Engineer: A lone tryptophan sits in a loop at this site on the target, a pyridoxamine 5'-phosphate oxidase family protein from Chitinophagaceae. The binder is a 93-residue minibinder.

Target sequence: MIESLSDQEIMNVVSNSVIGRLGCHADATTYVVPISFAYDSGYIYARSFEGMKVKMMRQNPEVCFQVDEMQSMADWKSVIMWGTFEELEKKADREMGLKILLSRILPNVSSETVKFTPEWPFASENLSEIEGIVFRIRIREMSGRMEKPNADLFKNW

Starting binder: GGKKERDERIKELFRKLRELVKKLREVRGDDGPPSEEDREVQAQIQEVIEELREAARDDPKVQLRVKAIEFFAQLPDNDALLWAMDVINSYLH

The predicted pose of the binder on its target:
């Protein structure tokens, strides 16, 4: 059975994900790539180097962003987000975005493994030396869907 | 001694790893299937990671950094590993 996700379920999927798919479009070209990210307060934050996605988003900042949790073909959650690319160029803005990226809890990590905290090797005072293009996506709208394995499995077999 | 030499070896291994990760990013670009050069550079990266594990068997801070590198190396985002290396390198300055 395919159902809509509640707002809380959408936030759970987005907050627990590390990888999403960024969709952008410019000059009659559509481009979709995976990208690691962190969600915070209505924004998707990410860091990239120069390349096709950044070039395209600078030309046309309207983007789509997708995340999912896929257990099986009949057990999944998917969230689609629409929003606007914003490059974080000022030093203070870049460091704010980098702090958000460093503060995320990695979903594949047990309690003995890597966590991004101030005491971990990614301390905030070293952020000025991190290179690359830091950006965020201001989210305008989110929509989520899911499929659960239940009694409907018998209908399909 | 041993500790000072081990610490200098660990620093050199991180510098070597950073250069290999930069090369990997140049080979991969934004997106694309692995090439033979991509695979060769990945093999060299794995060799350096193993040397780091051995050199730092009793150094929990270095082991944590190696685990972070391994996590980001498995992500399909071509820029993720270089981001991790840039962060780690900022502590070597």
């Amino acid at each position: 059975m395919i159902e809509s996700l509640s707002d809380q379920e959408i936030m759970n999927v987005v907050s627990n994900s590390v990888i999403g798919r960024l969709g952008c479009h410019a000059d009659a070209t559509t481009y979709v790539v995976p990208i690691s990210f962190a969600y915070d307060s209505g924004y998707i934050y990410a860091r990239s180097f120069e390349g096709m996605k950044v070039k395209m988003m600078r030309q046309n900042p309207e983007v789509c962003f997708q995340v999912d949790e896929m257990q099986s073909m009949a057990d999944w959650k998917s969230v689609i987000m629409w929003g606007t690319f914003e490059e974080l160029e000022k030093k203070a803005d870049r460091e704010m975005g980098l702090k958000i990226l460093l503060s995320r809890i990695l979903p594949n990590v047990s309690s003995e493994t890597v966590k991004f905290t101030p005491e971990w090797p990614f301390a905030s005072e070293n952020l000025s030396e991190i290179e690359g293009i830091v950006f965020r996506i201001r989210i305008r709208e989110m929509s989520g869907r899911m499929e659960k394995p239940n009694a409907d499995l018998f209908k399909n077999w | 001694g041993g500790k000072k030499e081990r610490d200098e070896r660990i620093k050199e291994l991180f510098r070597k790893l950073r250069e290999l990760v930069k090369k990997l990013r140049e080979v991969r670009g934004d997106d694309g299937p692995p090439s033979e050069e991509d695979r060769e550079v990945q093999a060299q990266i794995q060799e350096v990671i193993e040397e780091l594990r051995e050199a730092a068997r009793d150094d929990p801070k270095v082991q944590l950094r190696v685990k972070a590198i391994e996590f980001f190396a498995q992500l399909p985002d071509n820029d993720a590993l270089l981001w991790a290396m840039d962060v780690i390198n900022s502590y070597l300055h």

Analyst: Every structure and outcome here is computed, with no binding measurement behind it. Each design is compared with the parent sequence, meaning the best one so far.

Engineer: What would you expect from His93 to Thr, at the binder's tail?

Analyst: The starting binder has no reliable placement, so the histidine's contacts are unknown. Expect roughly unchanged binding. The threonine finds no lasting partner, which may be why, and the parent sequence stays.

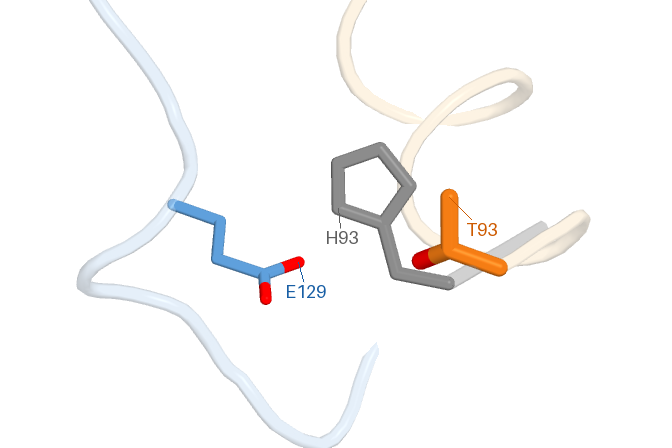
His93 to Thr with target Glu129, showing the old side chain in gray, the new one in orange and the target in blue. These views use one predicted model apiece and draw its polar contacts as dashes; the text follows the consensus of the predictions, so the two can differ.

Engineer: Would Val87 to Met, in helix 4, bind more weakly or more strongly?

Analyst: The valine's contacts are equally uncertain. More strongly, the prediction says. The binder now settles into a definite position, with Met87 against target Pro121 and Phe122. A longer, flexible nonpolar side chain plausibly reaches these rings better. Met87 is carried forward.

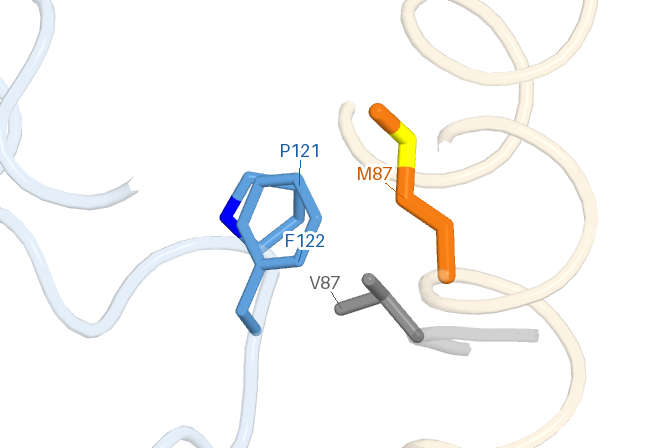
Val87 to Met with target Pro121 and Phe122, the old binder laid onto the new pose.

Engineer: Would ordering Asp31 to Glu with Arg65 to Glu give me a better binder?

Analyst: Loop residue Asp31 touches and hydrogen-bonds to target Tyr31. Arg65, in helix 3, lies against target Pro121 and bonds to its backbone. No, a far worse binder is predicted, with no dependable placement. Glutamate cannot donate arginine's hydrogen bond, a possible cause, but the two replacements are not separated.

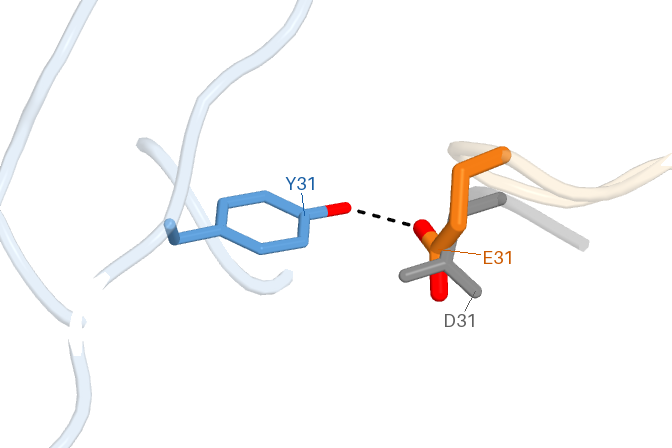
Asp31 to Glu with target Tyr31.

Engineer: Predict the consequence of Arg25 to Ala for target engagement.

Analyst: Arg25, in helix 1, rests on target Phe49. Stronger engagement is predicted. Alanine still touches that ring, while binder Asp30, Leu64 and Ser90 gain contacts with target Tyr31, Glu112 and Pro121 respectively, and some other contacts lapse. Removing a bulky charged side chain may let the binder seat itself better. Ala25 joins the parent sequence.

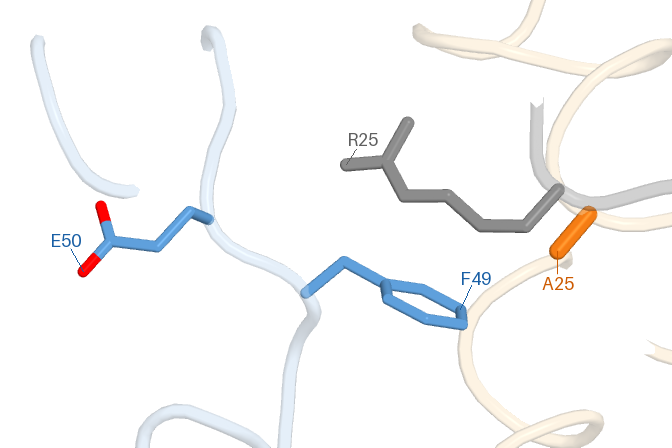
Arg25 to Ala with target Phe49 and Glu50.

Engineer: Does binding get worse or better with Asp77 to Tyr and Asp79 to Tyr?

Analyst: Loop residue Asp77 lies along target Pro34, Ile35 and Ser36, hydrogen-bonding to the serine's side chain and backbone. Asp79, in helix 4, bonds to target Ser48 and the Phe49 backbone, and forms a salt bridge with Lys53. Worse, by the prediction. The binder shifts, leaving Tyr77 on target Pro34 and Tyr79 on Ile19 and Pro34 through Ser36. Ring packing apparently cannot repay the lost polar bonds, and neither replacement is kept.

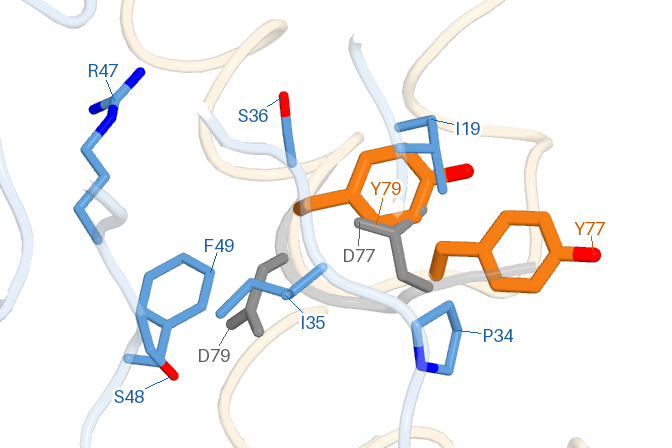
Asp77 to Tyr and Asp79 to Tyr with target Ile19, Pro34 through Ser36, and Arg47 through Phe49.

Engineer: I'm deciding whether to order Asp77 to Asn alone. Does it bind better or worse?

Analyst: The aspartate holds that same target strand, Pro34 through Ser36. Worse; predicted binding drops. Asparagine keeps the bond to the Ser36 side chain but loses the one to its backbone. Binder Asp79 picks up bonds to that serine, while Leu64 loses its packing. Since the size hardly changes, the carboxylate itself seems to matter.

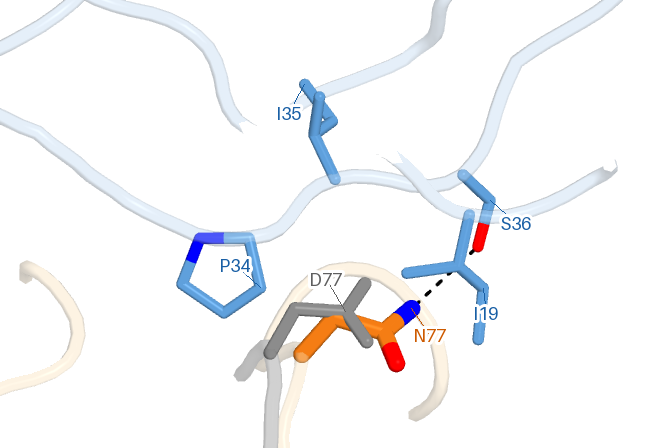
Asp77 to Asn with target Ile19, Pro34, Ile35 and Ser36.

Engineer: What would you expect from Asp79 to Ser with Leu82 to Ser?

Analyst: Asp79 engages target Ser48, Phe49 and Lys53. Leu82, a turn along helix 4, covers target Arg47 through Phe49, Glu131 and Gly132. Expect much weaker binding. No convincing complex forms. Serine is probably too small for the packing and lacks the charge for the salt bridge, though either loss could dominate.

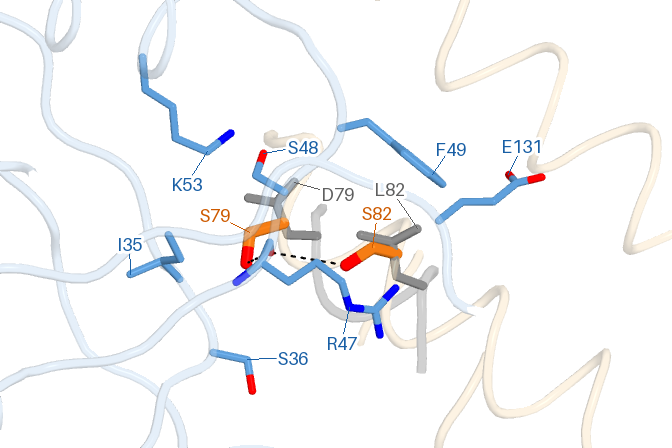
Asp79 to Ser and Leu82 to Ser with target residues including Arg47, Ser48, Phe49, Lys53 and Glu131.

Engineer: Would Asp30 to Tyr with Asp86 to Ile be weaker or stronger?

Analyst: Loop residue Asp30 bonds through its backbone to target Tyr31, and also touches target Met52 and bonds to its backbone. Asp86, in helix 4, forms a salt bridge with target Arg47 and touches Phe122. Far weaker, the prediction says, and the binder's position becomes uncertain. Losing the salt bridge may be responsible, but this pair cannot establish that.

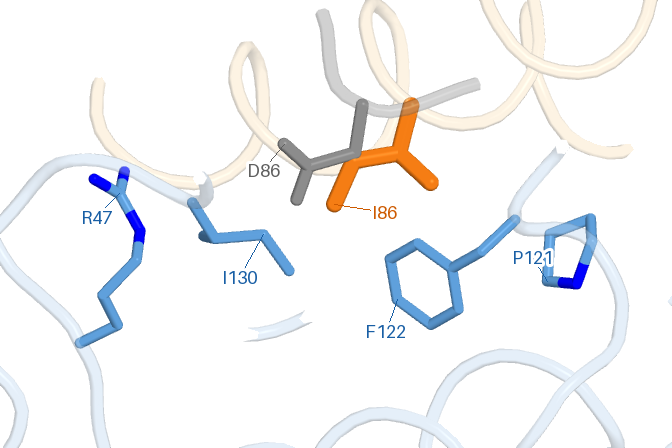
Asp86 to Ile with target Arg47, Pro121, Phe122 and Ile130.

Engineer: Would Lys61 to Gln with Asn78 to Asp give me a better binder?

Analyst: Lys61, in helix 3, only grazes target Phe116, as Asn78 in helix 4 does target Phe49. No, an equivalent binder is predicted. Both new residues remain just as marginal, which probably explains it. The parent sequence is unchanged.

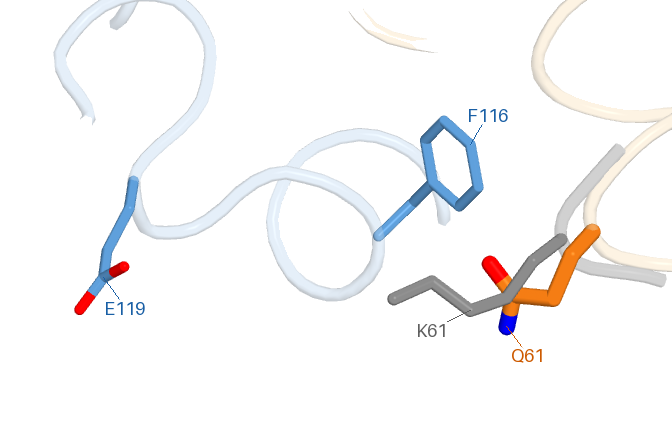
Lys61 to Gln with target Phe116 and Glu119.

Engineer: Predict what Phe71 to Leu does to engagement.

Analyst: Phe71, in helix 3, lies against target Asn108 and Val109. Much weaker engagement is expected. Leucine holds no consistent contact, and neighboring binder Phe72 loses target Ile105. The ring's reach and broad face seem necessary, beyond simply being nonpolar.

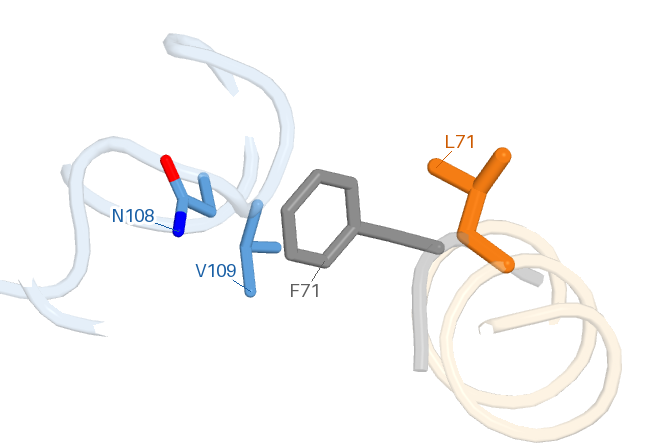
Phe71 to Leu with target Asn108 and Val109.

Engineer: Is binding worse or better with Pro60 to Glu and Asn78 to Lys?

Analyst: Pro60, in helix 3, has no regular partner, and Asn78 just brushes target Phe49. Better, by the prediction. Lys78 now rests on Phe49, while Glu60 makes no firm contact. Lysine's long carbon chain may suit the ring, and removing proline may help the helix, so the credit cannot be assigned. Both enter the parent sequence.

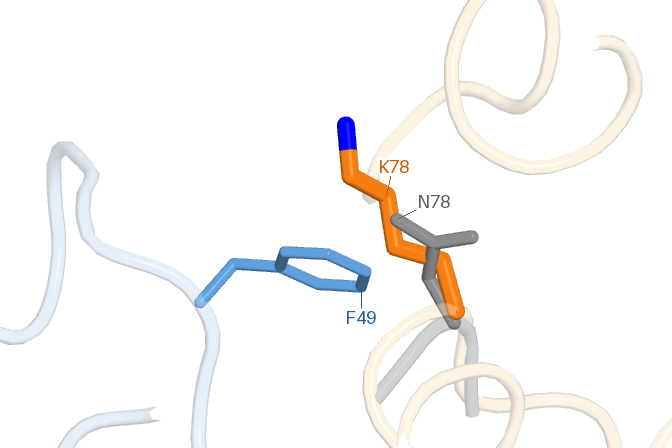
Asn78 to Lys with target Phe49.

Engineer: I'm considering Leu64 to Ile. Does it bind better or worse?

Analyst: Leu64, in helix 3, sits against target Glu112, Thr113 and Phe116. Worse; predicted binding drops sharply, and no reliable placement remains. Isoleucine is the same size but branches nearer the backbone, which may spoil the fit between the helices.

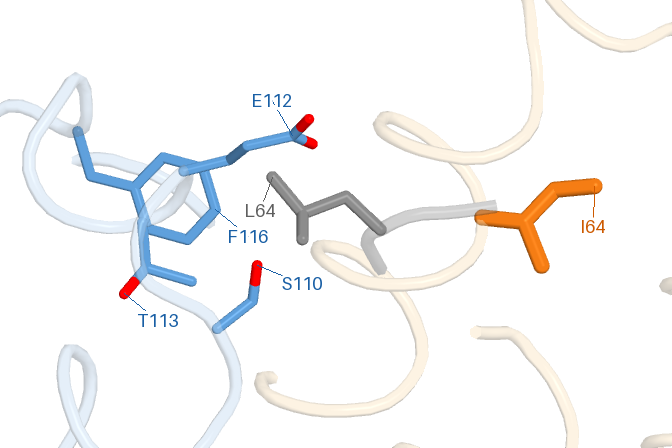
Leu64 to Ile, laid onto the earlier design's pose, with target Ser110, Glu112, Thr113 and Phe116.

Engineer: What would you expect from Leu75 to Phe?

Analyst: This loop leucine touches target Ile19. Expect much weaker binding. Phenylalanine still meets Ile19, but the binder shifts and its Leu64 leaves target Glu112, Thr113 and Phe116. The larger ring may lever that part of the interface apart.

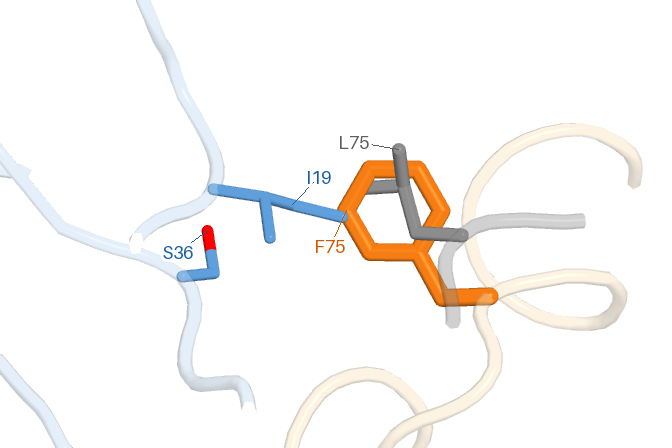
Leu75 to Phe with target Ile19 and Ser36.

Engineer: Would Asp86 to Tyr alone be weaker or stronger?

Analyst: Asp86 pairs with target Arg47 and leans on Phe122. Far weaker, the prediction says, with no settled complex. Together with the isoleucine design, this suggests the position needs a small acidic side chain, although charge and size are not separated.

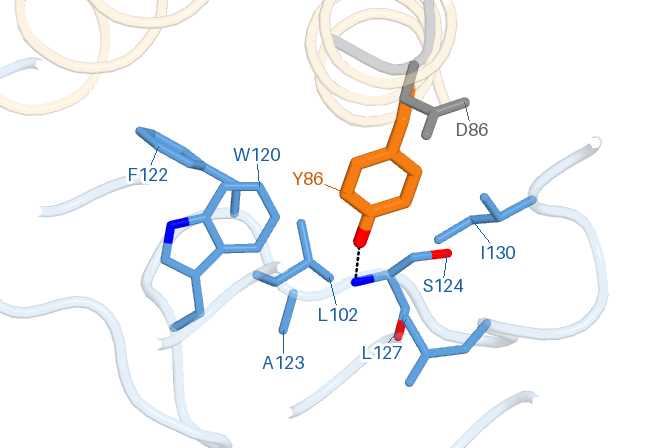
Asp86 to Tyr with target residues including Leu102, Trp120, Phe122 and Ile130.

Engineer: Would ordering Asp77 to Tyr with Ala80 to Gly give me a better binder?

Analyst: Asp77 grips the target strand at Ser36, which Ala80 in helix 4 scarcely reaches. No, a far worse binder is predicted. Tyr77 keeps target Pro34, Ile35 and the Ser36 backbone bond but loses the side-chain bond. Gly80 has no stable contact, and binder Leu64 loses target Glu112 and Thr113. Incomplete bonding to the serine and a helix loosened by glycine could both contribute.

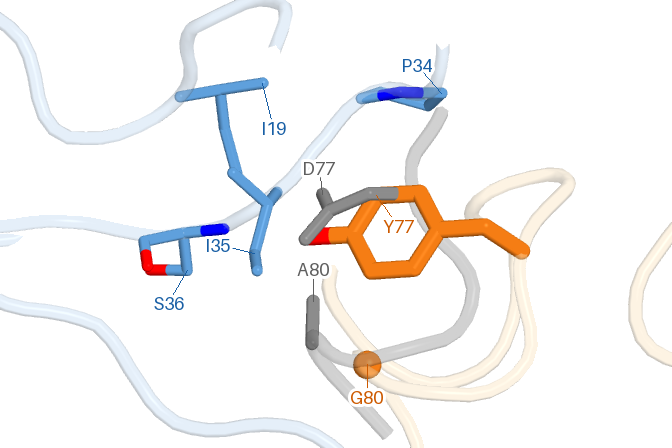
Asp77 to Tyr and Ala80 to Gly with target Ile19, Pro34, Ile35 and Ser36.

Engineer: Predict the consequence of Asp30 to Glu for engagement.

Analyst: In the current parent sequence, Asp30 touches and hydrogen-bonds to target Tyr31. Stronger engagement is predicted. Glutamate keeps those contacts, lies against target Met52 and Lys53, bonds to both backbones and forms a salt bridge with Lys53. Binder Asp31 also regains target Tyr31. The extra carbon probably brings the charge within reach, and Glu30 is kept.

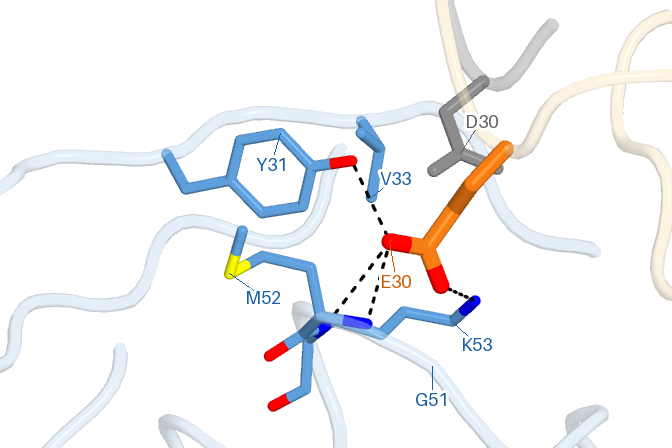
Asp30 to Glu with target Tyr31, Val33, Gly51, Met52 and Lys53.

Engineer: Which design comes out best overall?

Analyst: The one combining Arg25 to Ala, Asp30 to Glu, Pro60 to Glu, Asn78 to Lys and Val87 to Met. It is predicted to bind far better than the start, with a confidently modelled interface.

Final binder: GGKKERDERIKELFRKLRELVKKLAEVRGEDGPPSEEDREVQAQIQEVIEELREAARDDEKVQLRVKAIEFFAQLPDKDALLWAMDMINSYLH

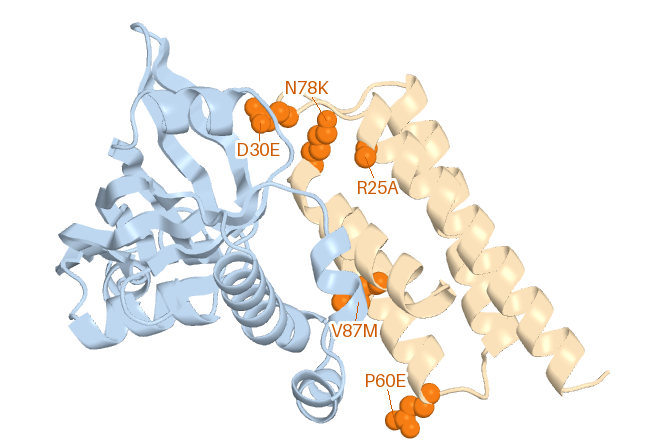
The whole final complex, with the target pale blue, the binder pale orange and side chains that differ from the start as orange spheres.

Engineer: What does this target want from a binder?

Analyst: The predictions favor precisely placed acidic side chains. Binder Glu30 and Asp79 pair with target Lys53, binder Asp86 with target Arg47, and binder Asp77 bonds to both the side chain and backbone of target Ser36.

They also favor nonpolar residues of particular shapes: binder Leu64 against target Glu112 and Phe116, Phe71 against Asn108 and Val109, and Leu75 against Ile19. Binder Leu82 covers the strand around target Ser48, though it is never changed alone. Binder Phe72 and Trp83 cover the target's leucine-rich helix but are never varied. Met87 and Ala25 each help when introduced, yet neither is among the final interface's main contacts. Lys78 on target Phe49 is favored only as a pair with Glu60, which ends up near the like charge of target Glu112.

The predictions argue against neutralizing the anchoring acids, enlarging position 75, shrinking position 71 or moving the branch at position 64. Even a conservative replacement needs the reach, shape and hydrogen bonding that its patch of the target calls for.